# Reshaping a nanobody against a reelin domain-containing protein

Target, a reelin domain-containing protein from Otophysi: MMPRHGGTEPQPNPAPYTIHPSSTTFQTGNPITVVIKGPDYRGVLLEARSGSDSKAIGTWQTPPSDTKFLACSGNQQGAITHANTNIKNNSTIYTWIPPATAKNVVFMATVAQQRTVFWVHVKSSTLTSGE

Starting nanobody (VHH): DVQLVESGGGLVHPGGSLRLSCAASGRTSSLIGMGWFRQAPGKDREFVAAILLFIDITYYADSVQGRFTISRDNDKNSVYLQMNSLKPEDTAVYYCAARDRGSRSSSVYFFDYWGRGTQVTVSS

Structure prediction before any mutation:
Amino acid sequence: MMPRHGGTEPQPNPAPYTIHPSSTTFQTGNPITVVIKGPDYRGVLLEARSGSDSKAIGTWQTPPSDTKFLACSGNQQGAITHANTNIKNNSTIYTWIPPATAKNVVFMATVAQQRTVFWVHVKSSTLTSGE
Amino acid sequence: DVQLVESGGGLVHPGGSLRLSCAASGRTSSLIGMGWFRQAPGKDREFVAAILLFIDITYYADSVQGRFTISRDNDKNSVYLQMNSLKPEDTAVYYCAARDRGSRSSSVYFFDYWGRGTQVTVSS
Repeated sequence: MMPRHGGTEPQPNPAPYTIHPSSTTFQTGNPITVVIKGPDYRGVLLEARSGSDSKAIGTWQTPPSDTKFLACSGNQQGAITHANTNIKNNSTIYTWIPPATAKNVVFMATVAQQRTVFWVHVKSSTLTSGE
Repeated sequence: DVQLVESGGGLVHPGGSLRLSCAASGRTSSLIGMGWFRQAPGKDREFVAAILLFIDITYYADSVQGRFTISRDNDKNSVYLQMNSLKPEDTAVYYCAARDRGSRSSSVYFFDYWGRGTQVTVSS
């Protein structure tokens, strides 16, 4: 008989998700569109970070359907998270506004297919300021 | 501003094929998606197909899945709709549409710029 597992640990295998920004460079205030490519997902926490800083930077614009803002590091629009368990997918698009002070940015997400099946620290490539 | 010009419409027999083209001009560097909608007489405009311009992800209405293919030219600001196995119910004005990076809606099916349309008629 297989023991029942609580499912609170992230998946150990590599995430089946990749994060695609609309550009590898950014300018202050010019929106960047972000897509999480991969299998359908139900849970998400998405933020932008600068270097090794644990602080979320920039602001997200109007969250796509089935998602909402999450305040992060004192920023009311600092992250996007799921609002419900409805399916999100390749058609779910996120819009991020670069701040004035960032030089290098990485998008980072936790992505869940279901409550007990999730991956942490899914990252984009590094975006660089074109300023 | 962005201007969209459709071409390639016409009359075709059922089962035939057409290829629509849409050329974008003007301030095109801000575009992140392009697509096609259609409107038959007396009906609401409906989504047909779309493509993201920074990653090859495509979307199709159920009614055209498997028959229509959207594509883009990497060297030009153009998208195409290859329409195969055409049916009389595909008769409509087909509109090109484009999405700006600053779009007010987070729906991938929301578009900011629209062309004037090209007529497609599928008839015996």

The site spanned target strands bearing H20, P21, T33, V35 and K37, together with loops around P31, P64 and N90 to I93. The nanobody's CDR2 lay across the strands, while CDR3 reached toward target P31 and P64. Numbering runs sequentially along each chain rather than by an antibody scheme, and all changes were made to the nanobody.

The structures were computed rather than measured, so every effect on binding is a prediction. Each round began from the best design so far, called the parent sequence.

## Round 1: S106G

In CDR3, S106 rested against target P64. With glycine there, the design came out far behind in the prediction and was set aside. G106 formed a main-chain hydrogen bond with target I93, and binder V108 also settled against I93, but these gains did not explain the setback.

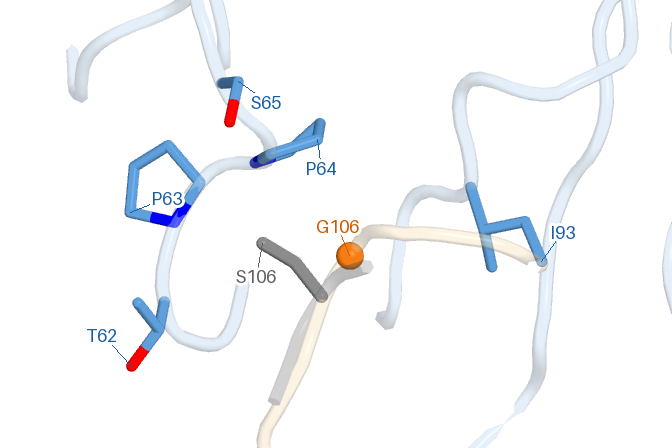
S106G near target T62, P64 and I93, with the old side chain gray, the new residue orange and the target blue. In every panel, a dashed line is a polar contact in that particular model; the discussion ignores those that don't recur across predictions.

## Round 2: F54G, I57F, Y59F

In CDR2, F54 covered target P21, S22, T33 and V35, and I57 met target K37 and N90. Y59 hydrogen-bonded to the target's N90 backbone and leaned on S91. The variant was much less likely to bind, by the model, and had no reliable placement. Losing both a broad aromatic surface and the tyrosine hydroxyl may have undermined the loop's grip.

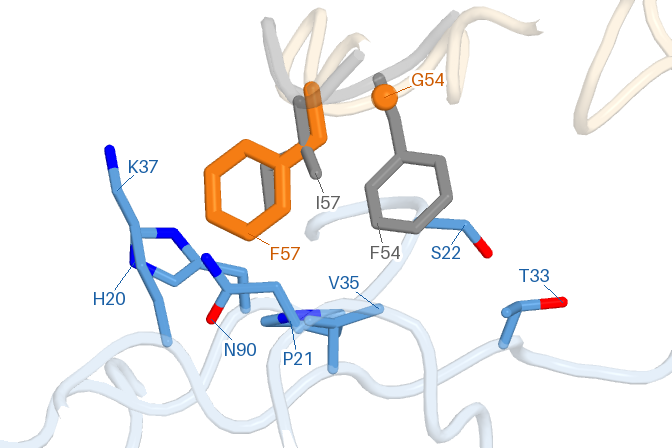
I57F and F54G overlaid on the parent's pose, near target P21, V35, K37 and N90.

## Round 3: I32M, F54L, I57F, S106N

CDR1's I32 sat against target T33, F54 and I57 lay along the target strands, and S106 met target P64. Changing all four left the design well behind in the prediction. No dependable pose emerged, perhaps because contacts in all three CDRs were disturbed at once.

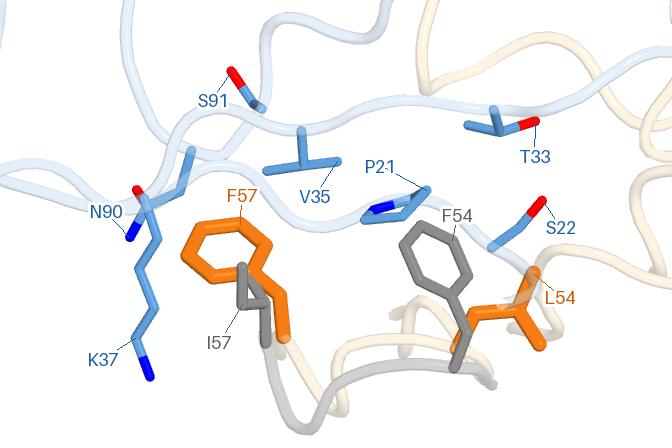
F54L and I57F superimposed on the parent's pose, beside target S22, V35, K37 and N90.

## Round 4: F54Y, G102L, S106I

F54 occupied the patch around target P21 and V35, while in CDR3, G102 grazed target P31 and S106 met target P64. By the model, binding became far less likely. The new contacts could not be assigned, although the added hydroxyl or the bulkier CDR3 side chains might have crowded the interface.

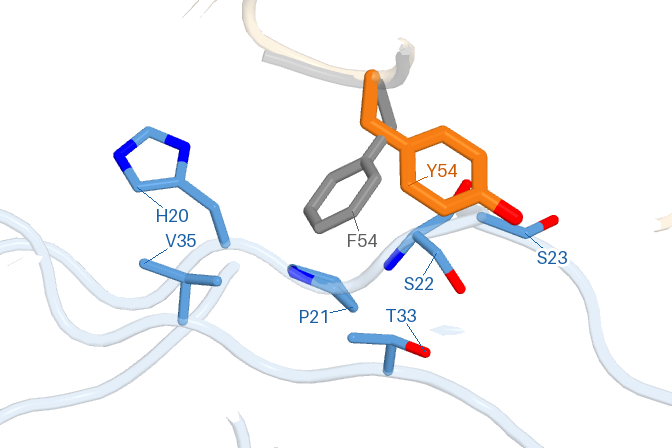
F54Y laid onto the parent's pose, among target H20, P21, S22, T33 and V35.

## Round 5: L31I, S107T, V108I

L31 in CDR1 and S107 in CDR3 had no persistent target contact, and V108 only brushed target S91 and I93. This combination came out ahead in the prediction and became the parent sequence.

I31 still lacked steady contact, T107 grazed target I93, and I108 remained a light touch. The clearer gains lay elsewhere: I32 met target S22, I55 met target V35, and R104 hydrogen-bonded to the target's G29 backbone. These conservative changes may together have adjusted how the loops sat.

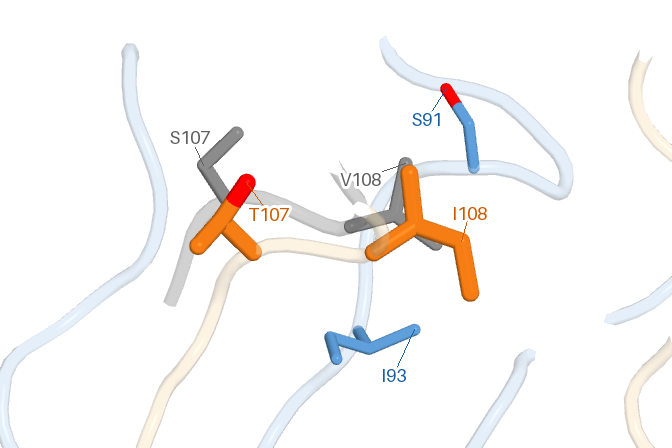
V108I and S107T beside target S91 and I93.

## Round 6: G102M, T107L, I108Y

These CDR3 residues made only glancing contacts: G102 with target P31, T107 with target I93, and I108 with target S91 and I93. Enlarging them put the variant far behind in the prediction. M102 pressed against target N30 and P31, and Y108 against target S91 and I93, but a backbone hydrogen bond between binder S105 and target T95 disappeared. The extra bulk may have displaced the loop.

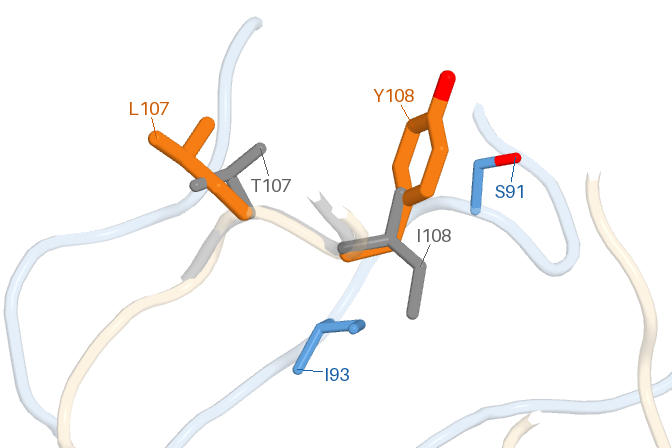
I108Y and T107L next to target S91 and I93.

## Round 7: I32H, F54Q, S106L

In the parent sequence, I32 met target S22, and F54 covered its earlier patch plus target H20. S106 touched target P64 and hydrogen-bonded to the target's T62 backbone. The model rated the variant much less likely to bind and could not place it reliably. Two hydrophobic contacts had turned polar and a hydrogen-bonding hydroxyl was gone, any of which could have contributed.

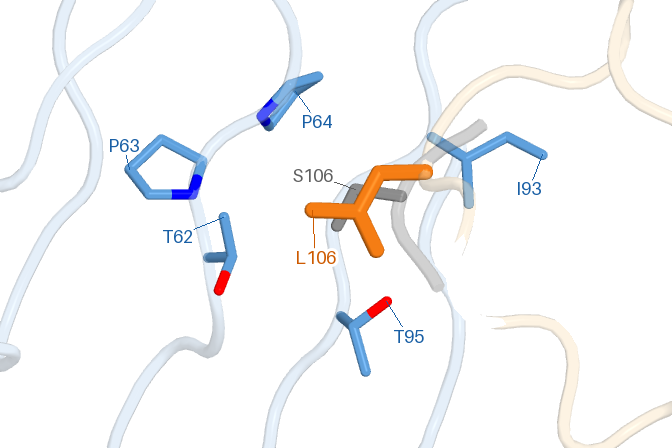
S106L near target T62, P64, I93 and T95.

## Round 8: F54L, Y59F, G102R, R104H

F54 lay on the target strands, Y59 bonded to target N90, and G102 skimmed target P31. CDR3's R104 also met P31 and hydrogen-bonded to target Q61 and the G29 backbone. The prediction put this design far behind, with no trustworthy pose. Phenylalanine could not supply tyrosine's hydrogen bond, and histidine probably lacked arginine's reach, but the individual costs were not separable.

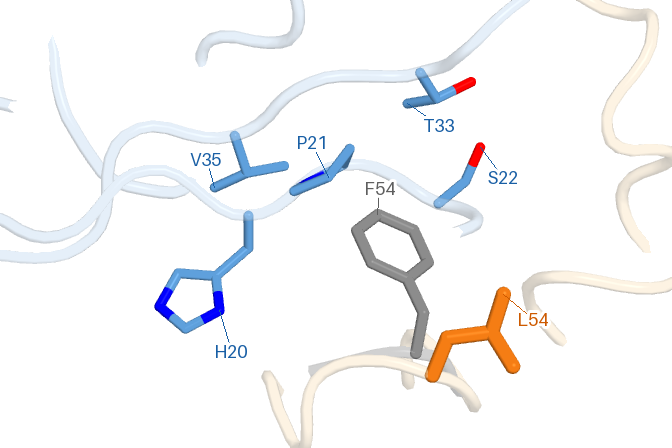
F54L overlaid on the parent's pose, by target H20, P21, S22, T33 and V35.

## Round 9: I57W, Y59D, G102A

I57 lay against target K37 and N90, Y59 engaged target N90 and S91, and G102 brushed target P31. Their replacements made binding much less likely, by the model. The pose was unresolved; tryptophan may have been too large, or aspartate too short to replace tyrosine.

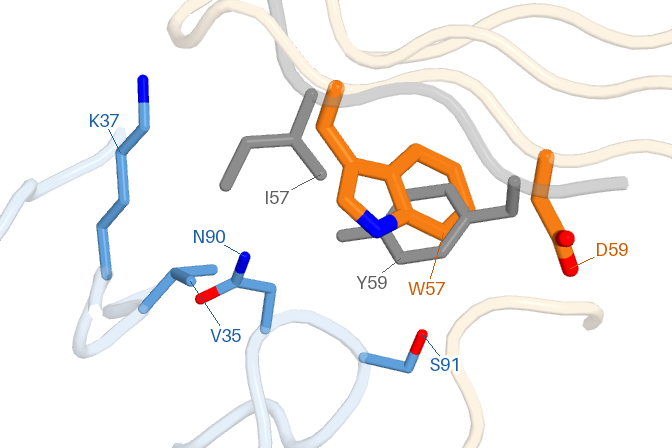
I57W and Y59D near target V35, K37, N90 and S91.

## Round 10: S106D

S106 sat beside target P64, bonded to the target's T62 backbone. This change alone sent the design far behind in the prediction and left its placement uncertain. Aspartate is larger, charged and normally unable to donate a side-chain hydrogen bond, which probably suited this close approach to the target backbone poorly.

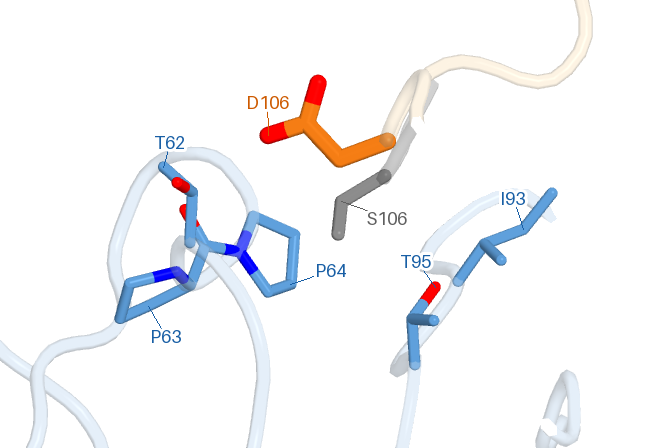
S106D among target T62, P63, P64, I93 and T95.

## Round 11: I55H, S103V, R104Q, I108Q

CDR2's I55 contacted target H20, V35 and K37, and R104 bridged target G29, P31 and Q61. S103 grazed target P31 and T95, as I108 did target S91 and I93. By the model, the variant was far less likely to bind. No convincing pose remained, possibly reflecting the loss of isoleucine packing and arginine's hydrogen bonds.

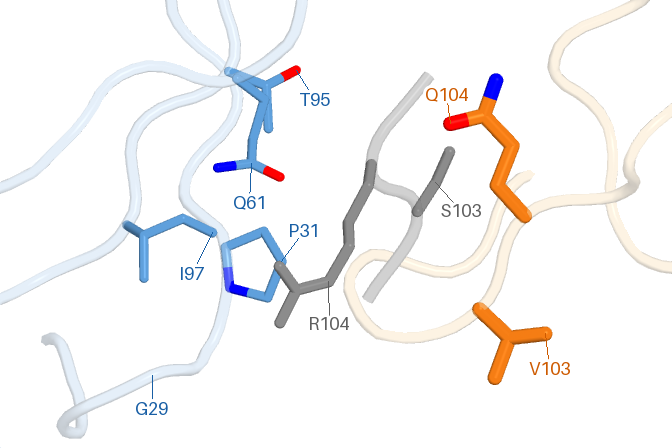
R104Q and S103V laid onto the parent's pose, near target G29, P31, Q61 and T95.

## Round 12: I32Y

I32 rested on target S22. Tyrosine in its place came out a long way behind in the prediction. The nanobody could no longer be positioned with confidence, suggesting that this part of CDR1 had little room for a long aromatic side chain.

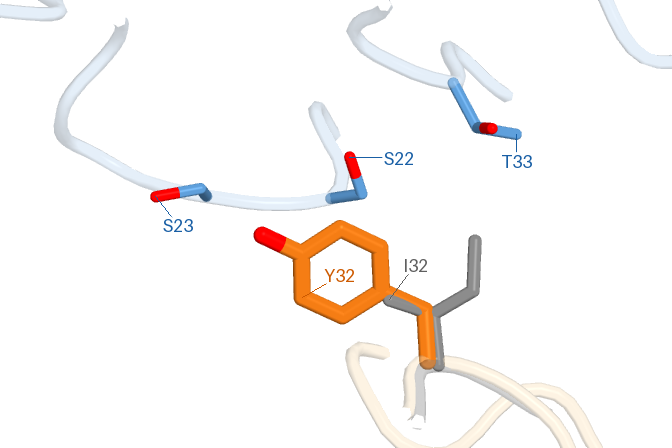
I32Y beside target S22, S23 and T33.

## Round 13: S106G

S106 still touched target P64 and bonded to the target's T62 backbone. Glycine made the design more likely to bind, by the model, and joined the parent sequence.

G106 paired backbone to backbone with target I93, and I108 did likewise with target S91 while also packing against it. Binder R99 reached target I93, although the gains at I32, I55 and R104 from round 5 were lost. Removing the side chain may have let CDR3 align with the target like a neighboring strand. The same change had fallen far behind in round 1, so its predicted benefit depended on one or more of L31I, S107T and V108I.

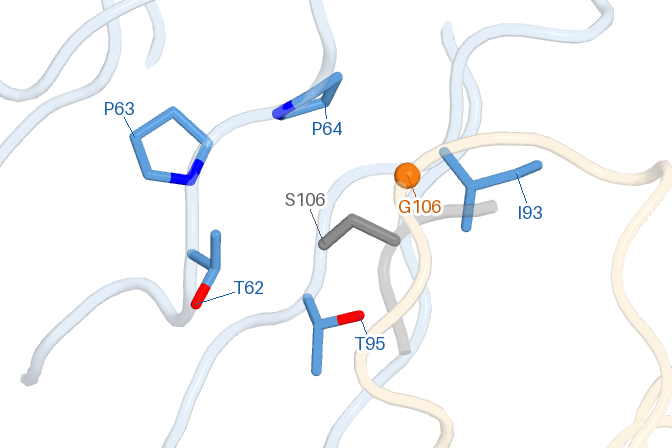
S106G near target T62, P64, I93 and T95.

## Round 14: L52R, S103A, T107V

All three contacts were light: CDR2's L52 with target V35, S103 with target Q61 and T95, and T107 with target S91 and I93. The variant fell far behind in the prediction, without a reliable pose. A charge near hydrophobic target V35 might have been costly, or the lost hydroxyls might have supported CDR3's shape.

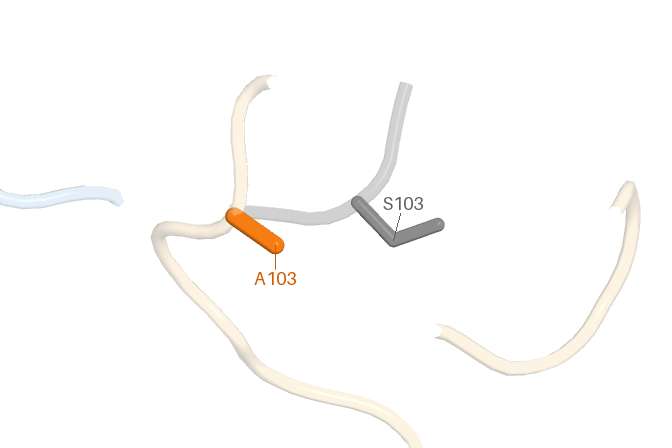
S103A overlaid on the parent's pose, with no target residue close enough to draw.

## Round 15: L53W, G102S, S105D, F110Y

L53 in CDR2 and F110 in CDR3 made no lasting target contact. G102 skimmed target P31 and Q61, and S105 grazed target I93. Together the changes came out ahead in the prediction and were kept.

W53 and Y110 made no steady contact either, while S102 and D105 only brushed target P31 and I93, respectively. I55 regained target V35, and Y59 lost its packing against target S91. These small shifts did not clearly explain the improvement.

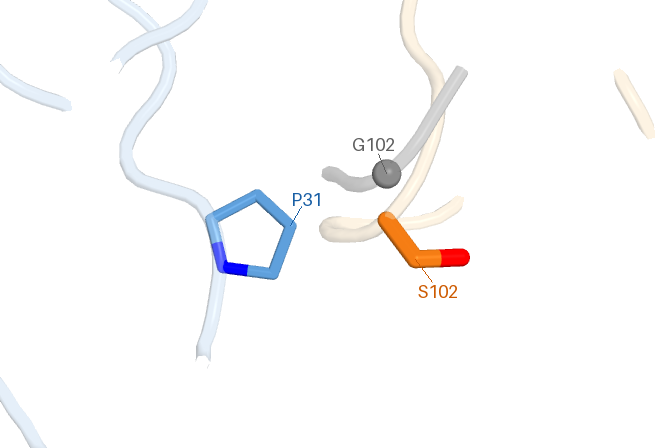
G102S beside target P31.

## The resulting design and what the target wants

The best design carried L31I, L53W, G102S, S105D, S106G, S107T, V108I and F110Y. By the model, it was far more likely to bind than the starting nanobody, and its interface was confidently predicted.

Final sequence: DVQLVESGGGLVHPGGSLRLSCAASGRTSSIIGMGWFRQAPGKDREFVAAILWFIDITYYADSVQGRFTISRDNDKNSVYLQMNSLKPEDTAVYYCAARDRSSRDGTIYYFDYWGRGTQVTVSS

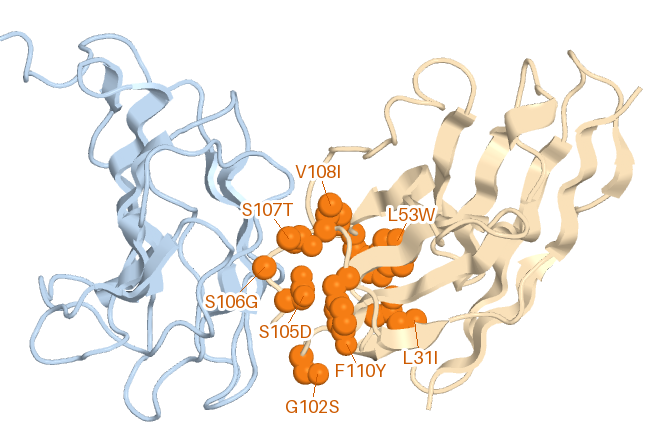
The final complex, with the target pale blue, the nanobody pale orange and side chains that differ from the start as orange spheres.

The predictions favored a hydrophobic face over the target strands: F54 across target H20, P21, S22, T33 and V35, flanked by isoleucines at binder positions 32, 55 and 57. Y59 added a hydrogen bond to the target's N90 backbone. Every variant altering these residues fell far behind, although only I32Y was tested alone.

In CDR3, they favored backbone pairing, with G106 against target I93 and I108 against target S91, where binder Y109 also packed and hydrogen-bonded. Glycine helped only once I31, T107 and I108 were in place.

The predictions argued against tyrosine at binder position 32, aspartate at 106 and, less conclusively, added bulk across 102, 107 and 108. They favored preserving the hydrophobic face, adjusting its surroundings and leaving the CDR3 backbone room to approach the target.